Researcher: The target is the transcription factor Pcc1 from Euphyllophyta, possibly a single domain of it: MSPSHSLELKVEYPSEAMAEVVRAALAVDDELQPDKVKRDMYVEGNILSINFKANEARYLRASFSAFMDVLVLATRTIEEFGPAYKLAAV

The starting nanobody, numbered sequentially along its chain, is: QVQLVESGGGSVQAGGSLRLSCAASGTISSFGYVGWFRQAPGKEREGVAALYRSIGASYYADSVKGRFTVSLDNAKNTVYLQMNSLKPEDTALYYCAATRDDDIDPFDEDDYDYWGQGTQVTVSA

Structure prediction before any mutation:
């Protein structure tokens, strides 16, 4: 019987709106191996929460590593260009 | 050279709270991850919580989510583990660990390079 592997990831953003923008951006990015890893993602207040579950640590690590790359990019893009909506209206 | 020192352990009744501290000596502003692990008597050491410093992401094992919070005080170069709603099964020796690697499994102890000596937490029923 393979052990179950899971973790919860949380990221706090400056606002609920920013957390939801990140969630929505990541929601379009499909899990690479959905039959090996379950991923659940939601926003509560200004916190984005992601739960991963896999039967084997290697699948969890692969899915987690890929997700973290996109999460870091999305977070830094939104932090850098969050005010860009206001500037682009000029 | 980096050394990690845990503090804040002790004895508390079930339902109580404790805050553990992990202070780093020297300059460690470049650490990617700081993790908290625990080992109960007769059990394997397990990951409890971790912090990814780059974006301030925090990670929690299912057994502690909603009760424990990891945080960082950059000015003091210290990571904290706030433990609320403590249960007897949280009794363990708690370790702080760190690595400069950004691509790890936050709960895999083999991915961490630096370790503290541990601080005991005992929760009475």
């Amino acid at each position: 019987m393979s052990p179950s592997h899971s973790l919860e990831l949380k990221v706090e953003y400056p606002s609920e709106a920013m957390a939801e923008v990140v969630r929505a951006a990541l929601a379009v990015d499909d899990e690479l191996q959905p039959d090996k890893v379950k991923r659940d993602m939601y926003v509560e207040g200004n916190i984005l929460s992601i739960n991963f579950k896999a039967n084997e640590a290697r699948y969890l690590r692969a899915s987690f590593s890929a997700f973290m790359d996109v999460l870091v990019l999305a977070t830094r893009t939104i932090e850098e260009f969050g005010p860009a909506y206001k500037l682009a209206a000029v | 050279q980096v050394q990690l020192v845990e503090s804040g352990g002790g004895s508390v009744q079930a339902g109580g709270s404790l805050r553990l501290s992990c202070a780093a000596s020297g300059t460690i502003s470049s650490f990617g991850y700081v993790g908290w692990f625990r080992q109960a008597p007769g059990k394997e050491r397990e990951g409890v919580a971790a912090l990814y410093r780059s974006i301030g992401a925090s990670y929690y094992a299912d057994s502690v989510k909603g009760r424990f919070t990891v945080s960082l005080d950059n000015a003091k170069n210290t990571v904290y583990l706030q433990m609320n709603s403590l249960k007897p099964e949280d009794t363990a020796l708690y370790y702080c660990a760190a690595t400069r690697d950004d691509d790890i499994d936050p709960f895999d102890e083999d991915d961490y390079d630096y370790w503290g000596q541990g601080t005991q937490v005992t929760v009475s029923a």

Modeller: Every structure and outcome here comes from a computed prediction of the interface, not from a measurement.

Researcher: What does the first round, S58F in the binder's CDR2, do?

Modeller: It ranks worse, so the starting design remains the template. S58 makes a backbone-to-backbone hydrogen bond with K10, on a target strand. With phenylalanine there, the binder can't be placed with confidence. A bulky ring may disturb the strand pairing, but there are no reliable contacts to check that against.

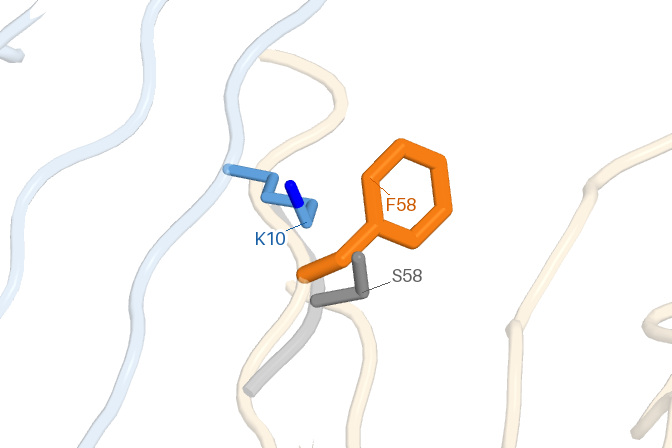
S58F beside target K10, with the old side chain in gray, the new one in orange and the target in blue. The close-ups each come from a single predicted structure, whose polar contacts are dashed; a bond that most other predictions lack is treated as absent in the text.

Researcher: And Y59F, next door?

Modeller: That ranks better and becomes the template. Both rings lie against the target's L9, F64 and M68, where strand meets helix, so the contacts don't explain the gain. Those neighbours are all nonpolar, and a plausible inference is that they suit a ring with no hydroxyl to bury.

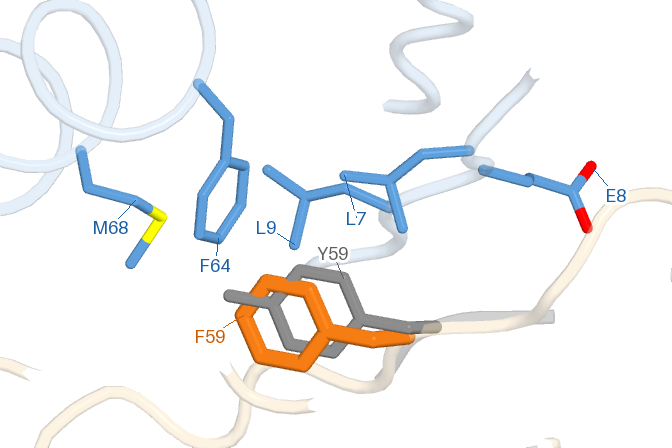
Y59F with target L7, E8, L9, F64 and M68.

Researcher: How does I55M fare, also in CDR2?

Modeller: The design ranks worse, and I55 stays. Isoleucine rests on the target's helical residues L71 and T75, and methionine reaches V11 and V72 as well. But binder D62 loses its hydrogen bond to target S6, and binder D103 comes close to the like-charged target D69. The longer side chain may gain its contacts by shifting the binder unfavorably.

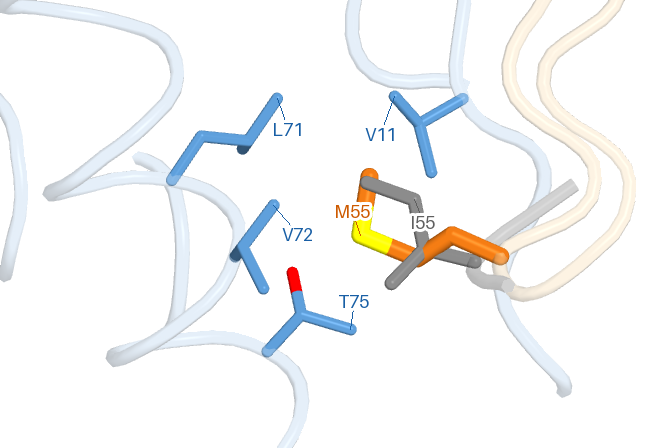
I55M with target V11, L71, V72 and T75.

Researcher: What about R53P in the same loop?

Modeller: It ranks better, so the template now carries P53 alongside F59. Neither arginine nor proline touches the target steadily, but their neighbours gain: binder Y52 now meets target V72, and binder S58 adds a hydrogen bond to the backbone of target K10. Proline restricts the backbone, so it may hold CDR2 in a shape that fits.

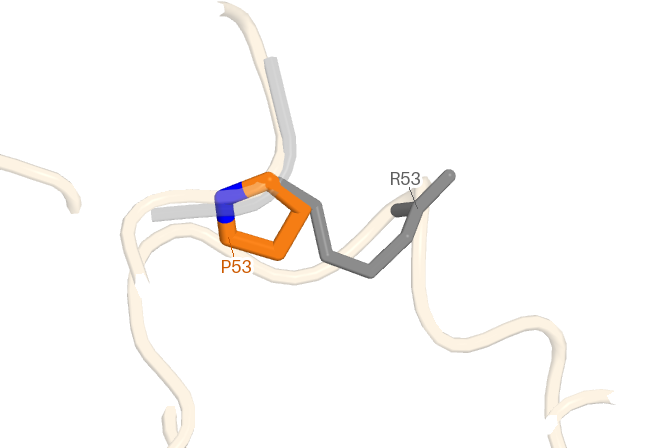
R53P, with no target residue close enough to be drawn.

Researcher: What happens with I55R?

Modeller: This one ranks far worse and is dropped. In the template, I55 sits against the target's L71, V72 and T75; with arginine, no reliable binding arrangement emerges. A long, charged side chain probably suits this largely nonpolar patch poorly, especially with the target's R76 nearby. Taken with methionine, it suggests a preference for something compact and hydrophobic.

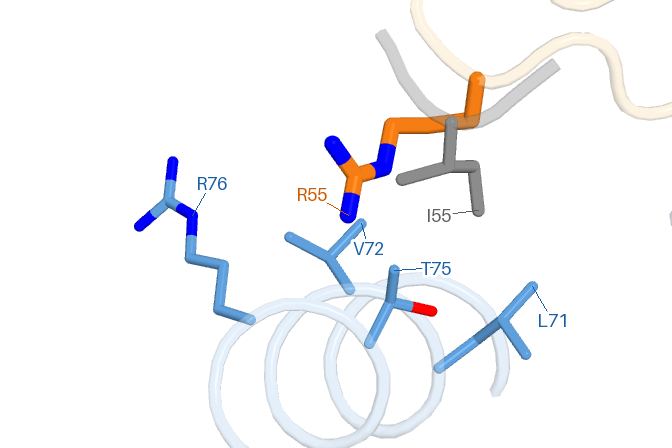
I55R with target L71, V72, T75 and R76.

Researcher: Where does Y52E, in CDR2, leave the design?

Modeller: Ranking worse, so the template keeps tyrosine. Its ring covers M68 and V72 on the target helix, whereas glutamate only grazes M68. The shorter, negatively charged side chain probably makes a poor cover for that hydrophobic surface.

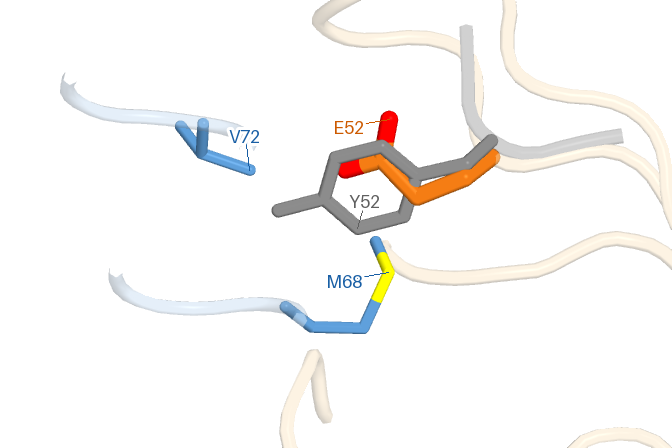
Y52E with target M68 and V72.

Researcher: Moving to CDR3, what does D103F give?

Modeller: A design that ranks worse and isn't kept. D103 hydrogen-bonds to S65 on the target helix. Phenylalanine can't do that, and only brushes the target's R61, S65 and D69. Binder D111 gains a salt bridge to R61, but binder S58 loses its extra bond to target K10, and binder Y60 loses its contact with that lysine. This polar spot seems to offer a ring little in return.

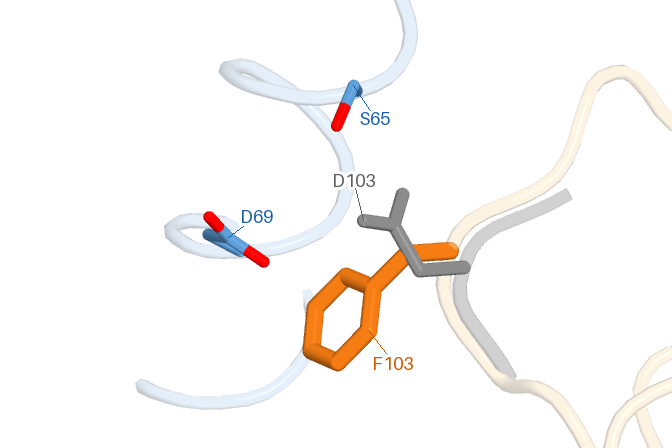
D103F with target S65 and D69.

Researcher: And if position 52 takes the substitution Y52R?

Modeller: It ranks about the same, and the template is unchanged. Arginine still lies against target M68, though the V72 contact goes, as does the hydrogen bond from binder S54 to target R76. Its long aliphatic stem may partly stand in for the ring in a way glutamate can't. Why the losses cost so little isn't clear.

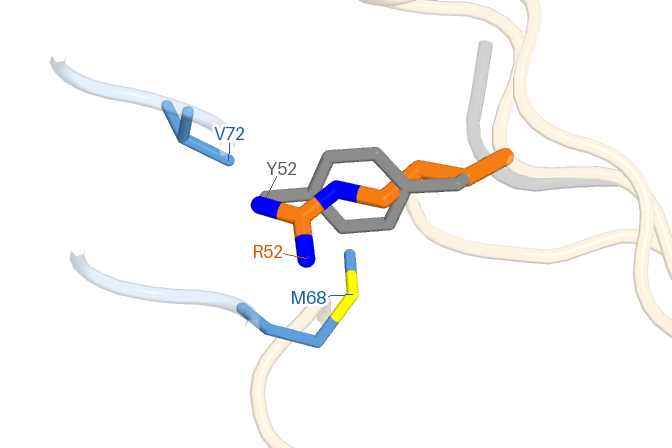
Y52R with target M68 and V72.

Researcher: What comes of A57L, in CDR2?

Modeller: The result ranks worse, so alanine stays. A57 only skims the target strand at L9, K10 and V11, while leucine presses against L9, V11, M68 and L71. That looks like good hydrophobic filling, yet binder I55 loses target L71 and binder D103 loses its bond to target S65. I infer that leucine crowds the site and displaces contacts that already work.

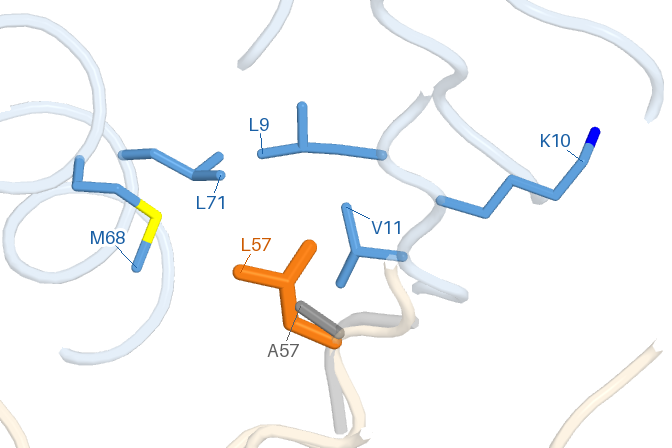
A57L with target L9, K10, V11, M68 and L71.

Researcher: How does the next round, S58W, turn out?

Modeller: Tryptophan ranks worse and isn't carried forward. It keeps the backbone pairing with target K10 and spreads over the target's K10, V11, E12 and I47, while binder F59 gains target L7. However, serine's extra bond to the K10 backbone disappears, and binder Y60 no longer rests against that lysine. Both aromatics fall behind serine here, suggesting that a small polar residue fits this strand edge better.

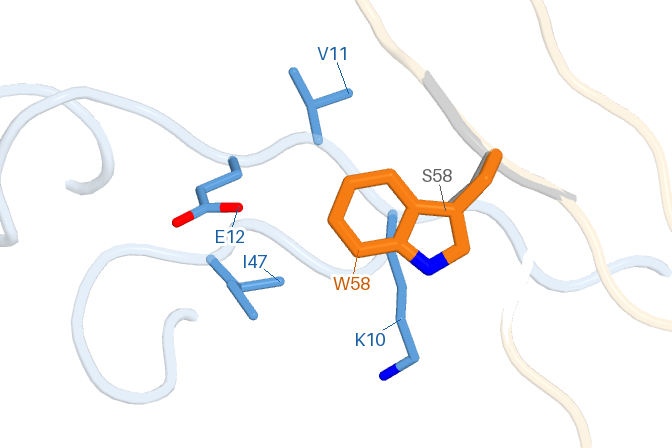
S58W with target K10, V11, E12 and I47.

Researcher: What about Y52F?

Modeller: The ranking hardly moves, and the template retains Y52. Phenylalanine covers the target's M68 and V72 just as tyrosine does. The hydroxyl seems to matter little here, in contrast to position 59, where removing it helps.

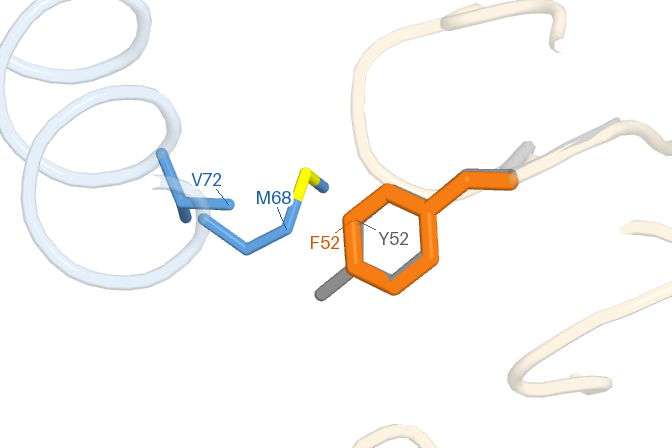
Y52F with target M68 and V72.

Researcher: And Y52W?

Modeller: That substitution ranks far worse and is set aside. Tryptophan still meets the target's M68 and V72, but binder I55 comes away from target L71 and V72, and binder D103 loses target S65. The broad, rigid double ring may wedge the binder off the helix, whereas a single ring or a flexible arginine can be accommodated.

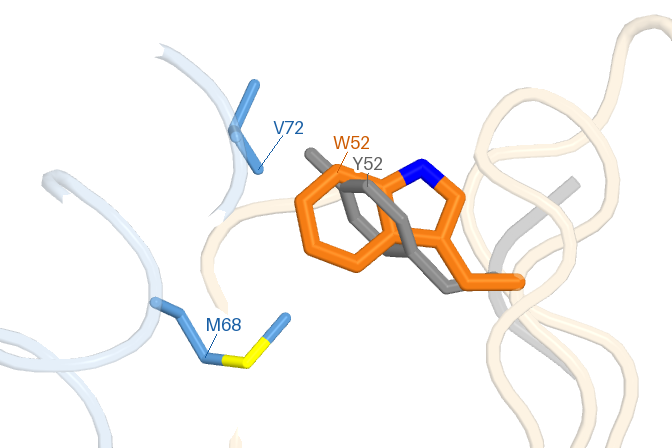
Y52W with target M68 and V72.

Researcher: Back in CDR3, what does D105Q do?

Modeller: It ranks better and joins F59 and P53 in the template. Aspartate makes only glancing contact with target R61, while glutamine lies along both L60 and R61 on the helix. Binder D108 and D111 each gain a salt bridge to R61, although binder S58 gives up its extra bond to target K10. The longer, neutral side chain may fit the helix better and ease the crowding of negative charge in the loop, letting the other aspartates engage the arginine.

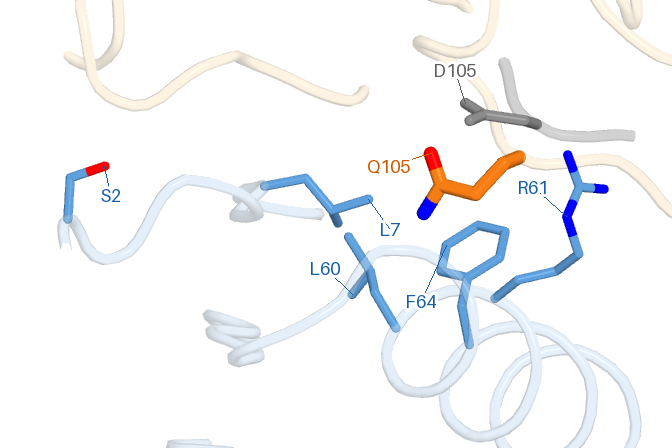
D105Q with target S2, L7, L60, R61 and F64.

Researcher: What is the effect of Y33R, in CDR1?

Modeller: The design ranks far worse, so Y33 remains. Tyrosine only lightly touches the target's F64 and M68, and arginine has no consistent target contact. Binder S58 regains its extra bond and binder I104 meets target S65, but binder Y52 loses target M68 and V72, and binder I55 loses target L71. Y33 probably supports the CDR2 residues that cover the helix, which would make it more important than its own contacts imply.

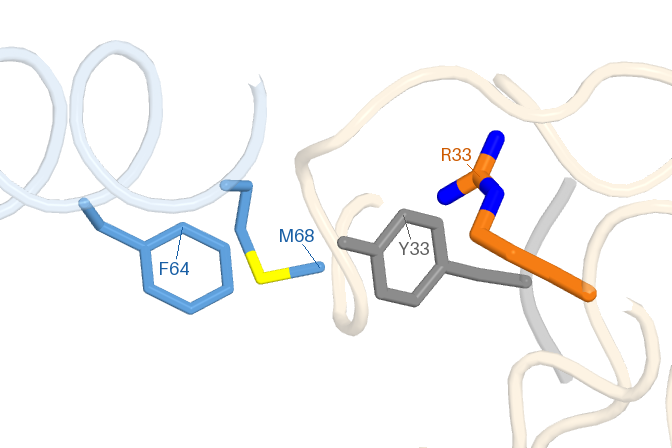
Y33R with target F64 and M68.

Researcher: How about D111I, in CDR3?

Modeller: Isoleucine ranks worse, and the template holds. The salt bridge from D111 to target R61 goes, with no stable contact in its place. Binder D108 loses its bridge too, binder D103 loses target S65, and binder Y60 loses target K10. Binder Q105 does gain target F64, apparently too little to compensate. The aspartate likely helps anchor the whole loop at R61.

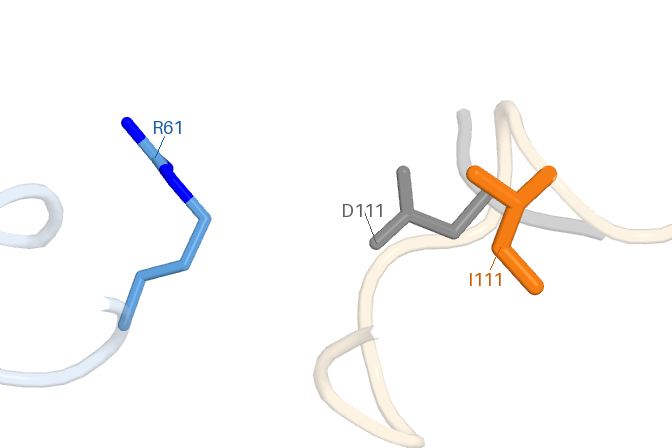
D111I with target R61.

Researcher: And D108E, in that same loop?

Modeller: It ranks about level with the template, so D108 stays. Aspartate forms a salt bridge with target R61, while the longer glutamate keeps the charge but only just reaches that residue. This bridge therefore seems dispensable, perhaps because binder D111 also pairs with R61.

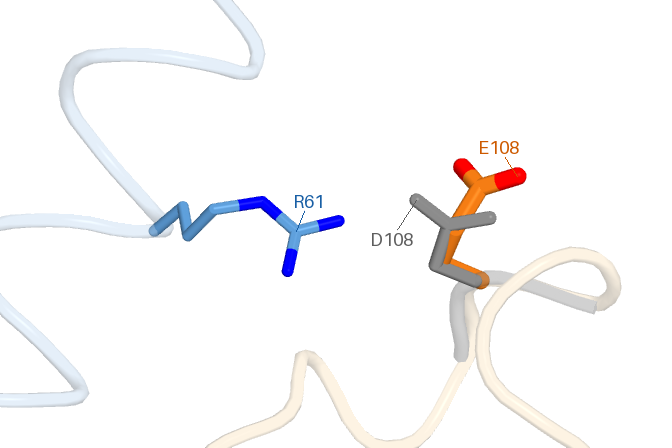
D108E with target R61.

Researcher: Which design comes out best overall?

Modeller: The template carrying R53P, Y59F and D105Q. It ranks far better than the start, and its predicted interface is confident.

Its sequence is: QVQLVESGGGSVQAGGSLRLSCAASGTISSFGYVGWFRQAPGKEREGVAALYPSIGASFYADSVKGRFTVSLDNAKNTVYLQMNSLKPEDTALYYCAATRDDDIQPFDEDDYDYWGQGTQVTVSA

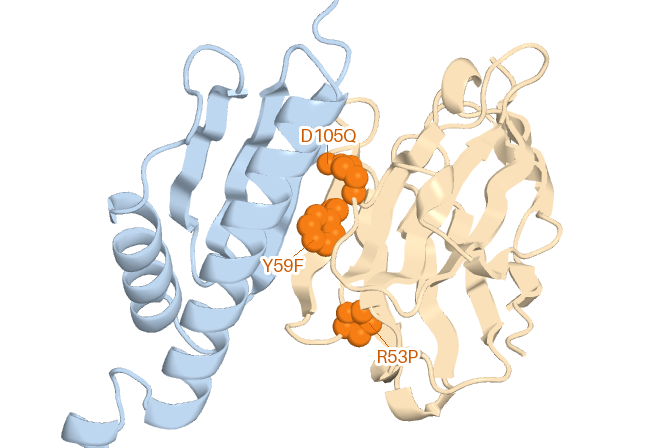
The whole final complex, with the target in pale blue, the binder in pale orange and the side chains that differ from the start as orange spheres.

Researcher: So what does this target want from a binder?

Modeller: The predictions favor a binder that pairs with the target's strand and covers the adjoining helix. Along the strand, binder S58 and Y60 make backbone bonds to target K10 and E8, with serine preferred over an aromatic at 58. Framework residues D62 and K65 add hydrogen bonds to target S6 and N51, though neither is varied here.

The hydrophobic surface favors closely fitted side chains: phenylalanine at binder 59 against target L9, F64 and M68, isoleucine at 55 against L71, V72 and T75, and tyrosine or phenylalanine at 52, where arginine is also tolerated. Binder P106 and F107 cover target F64 and L7. Proline at 53 and tyrosine at 33 appear to support the fit indirectly.

Around target R61 and S65, the predictions favor polar CDR3 residues: a neutral glutamine at 105 and aspartates at 103 and 111, with either acidic residue at 108.

They disfavor arginine at 33 or 55, glutamate at 52, and hydrophobic replacements for D103 or D111. They also disfavor extra length or bulk in CDR2, as with W52, M55, L57 or W58, each of which touches the target well locally while contacts elsewhere are lost.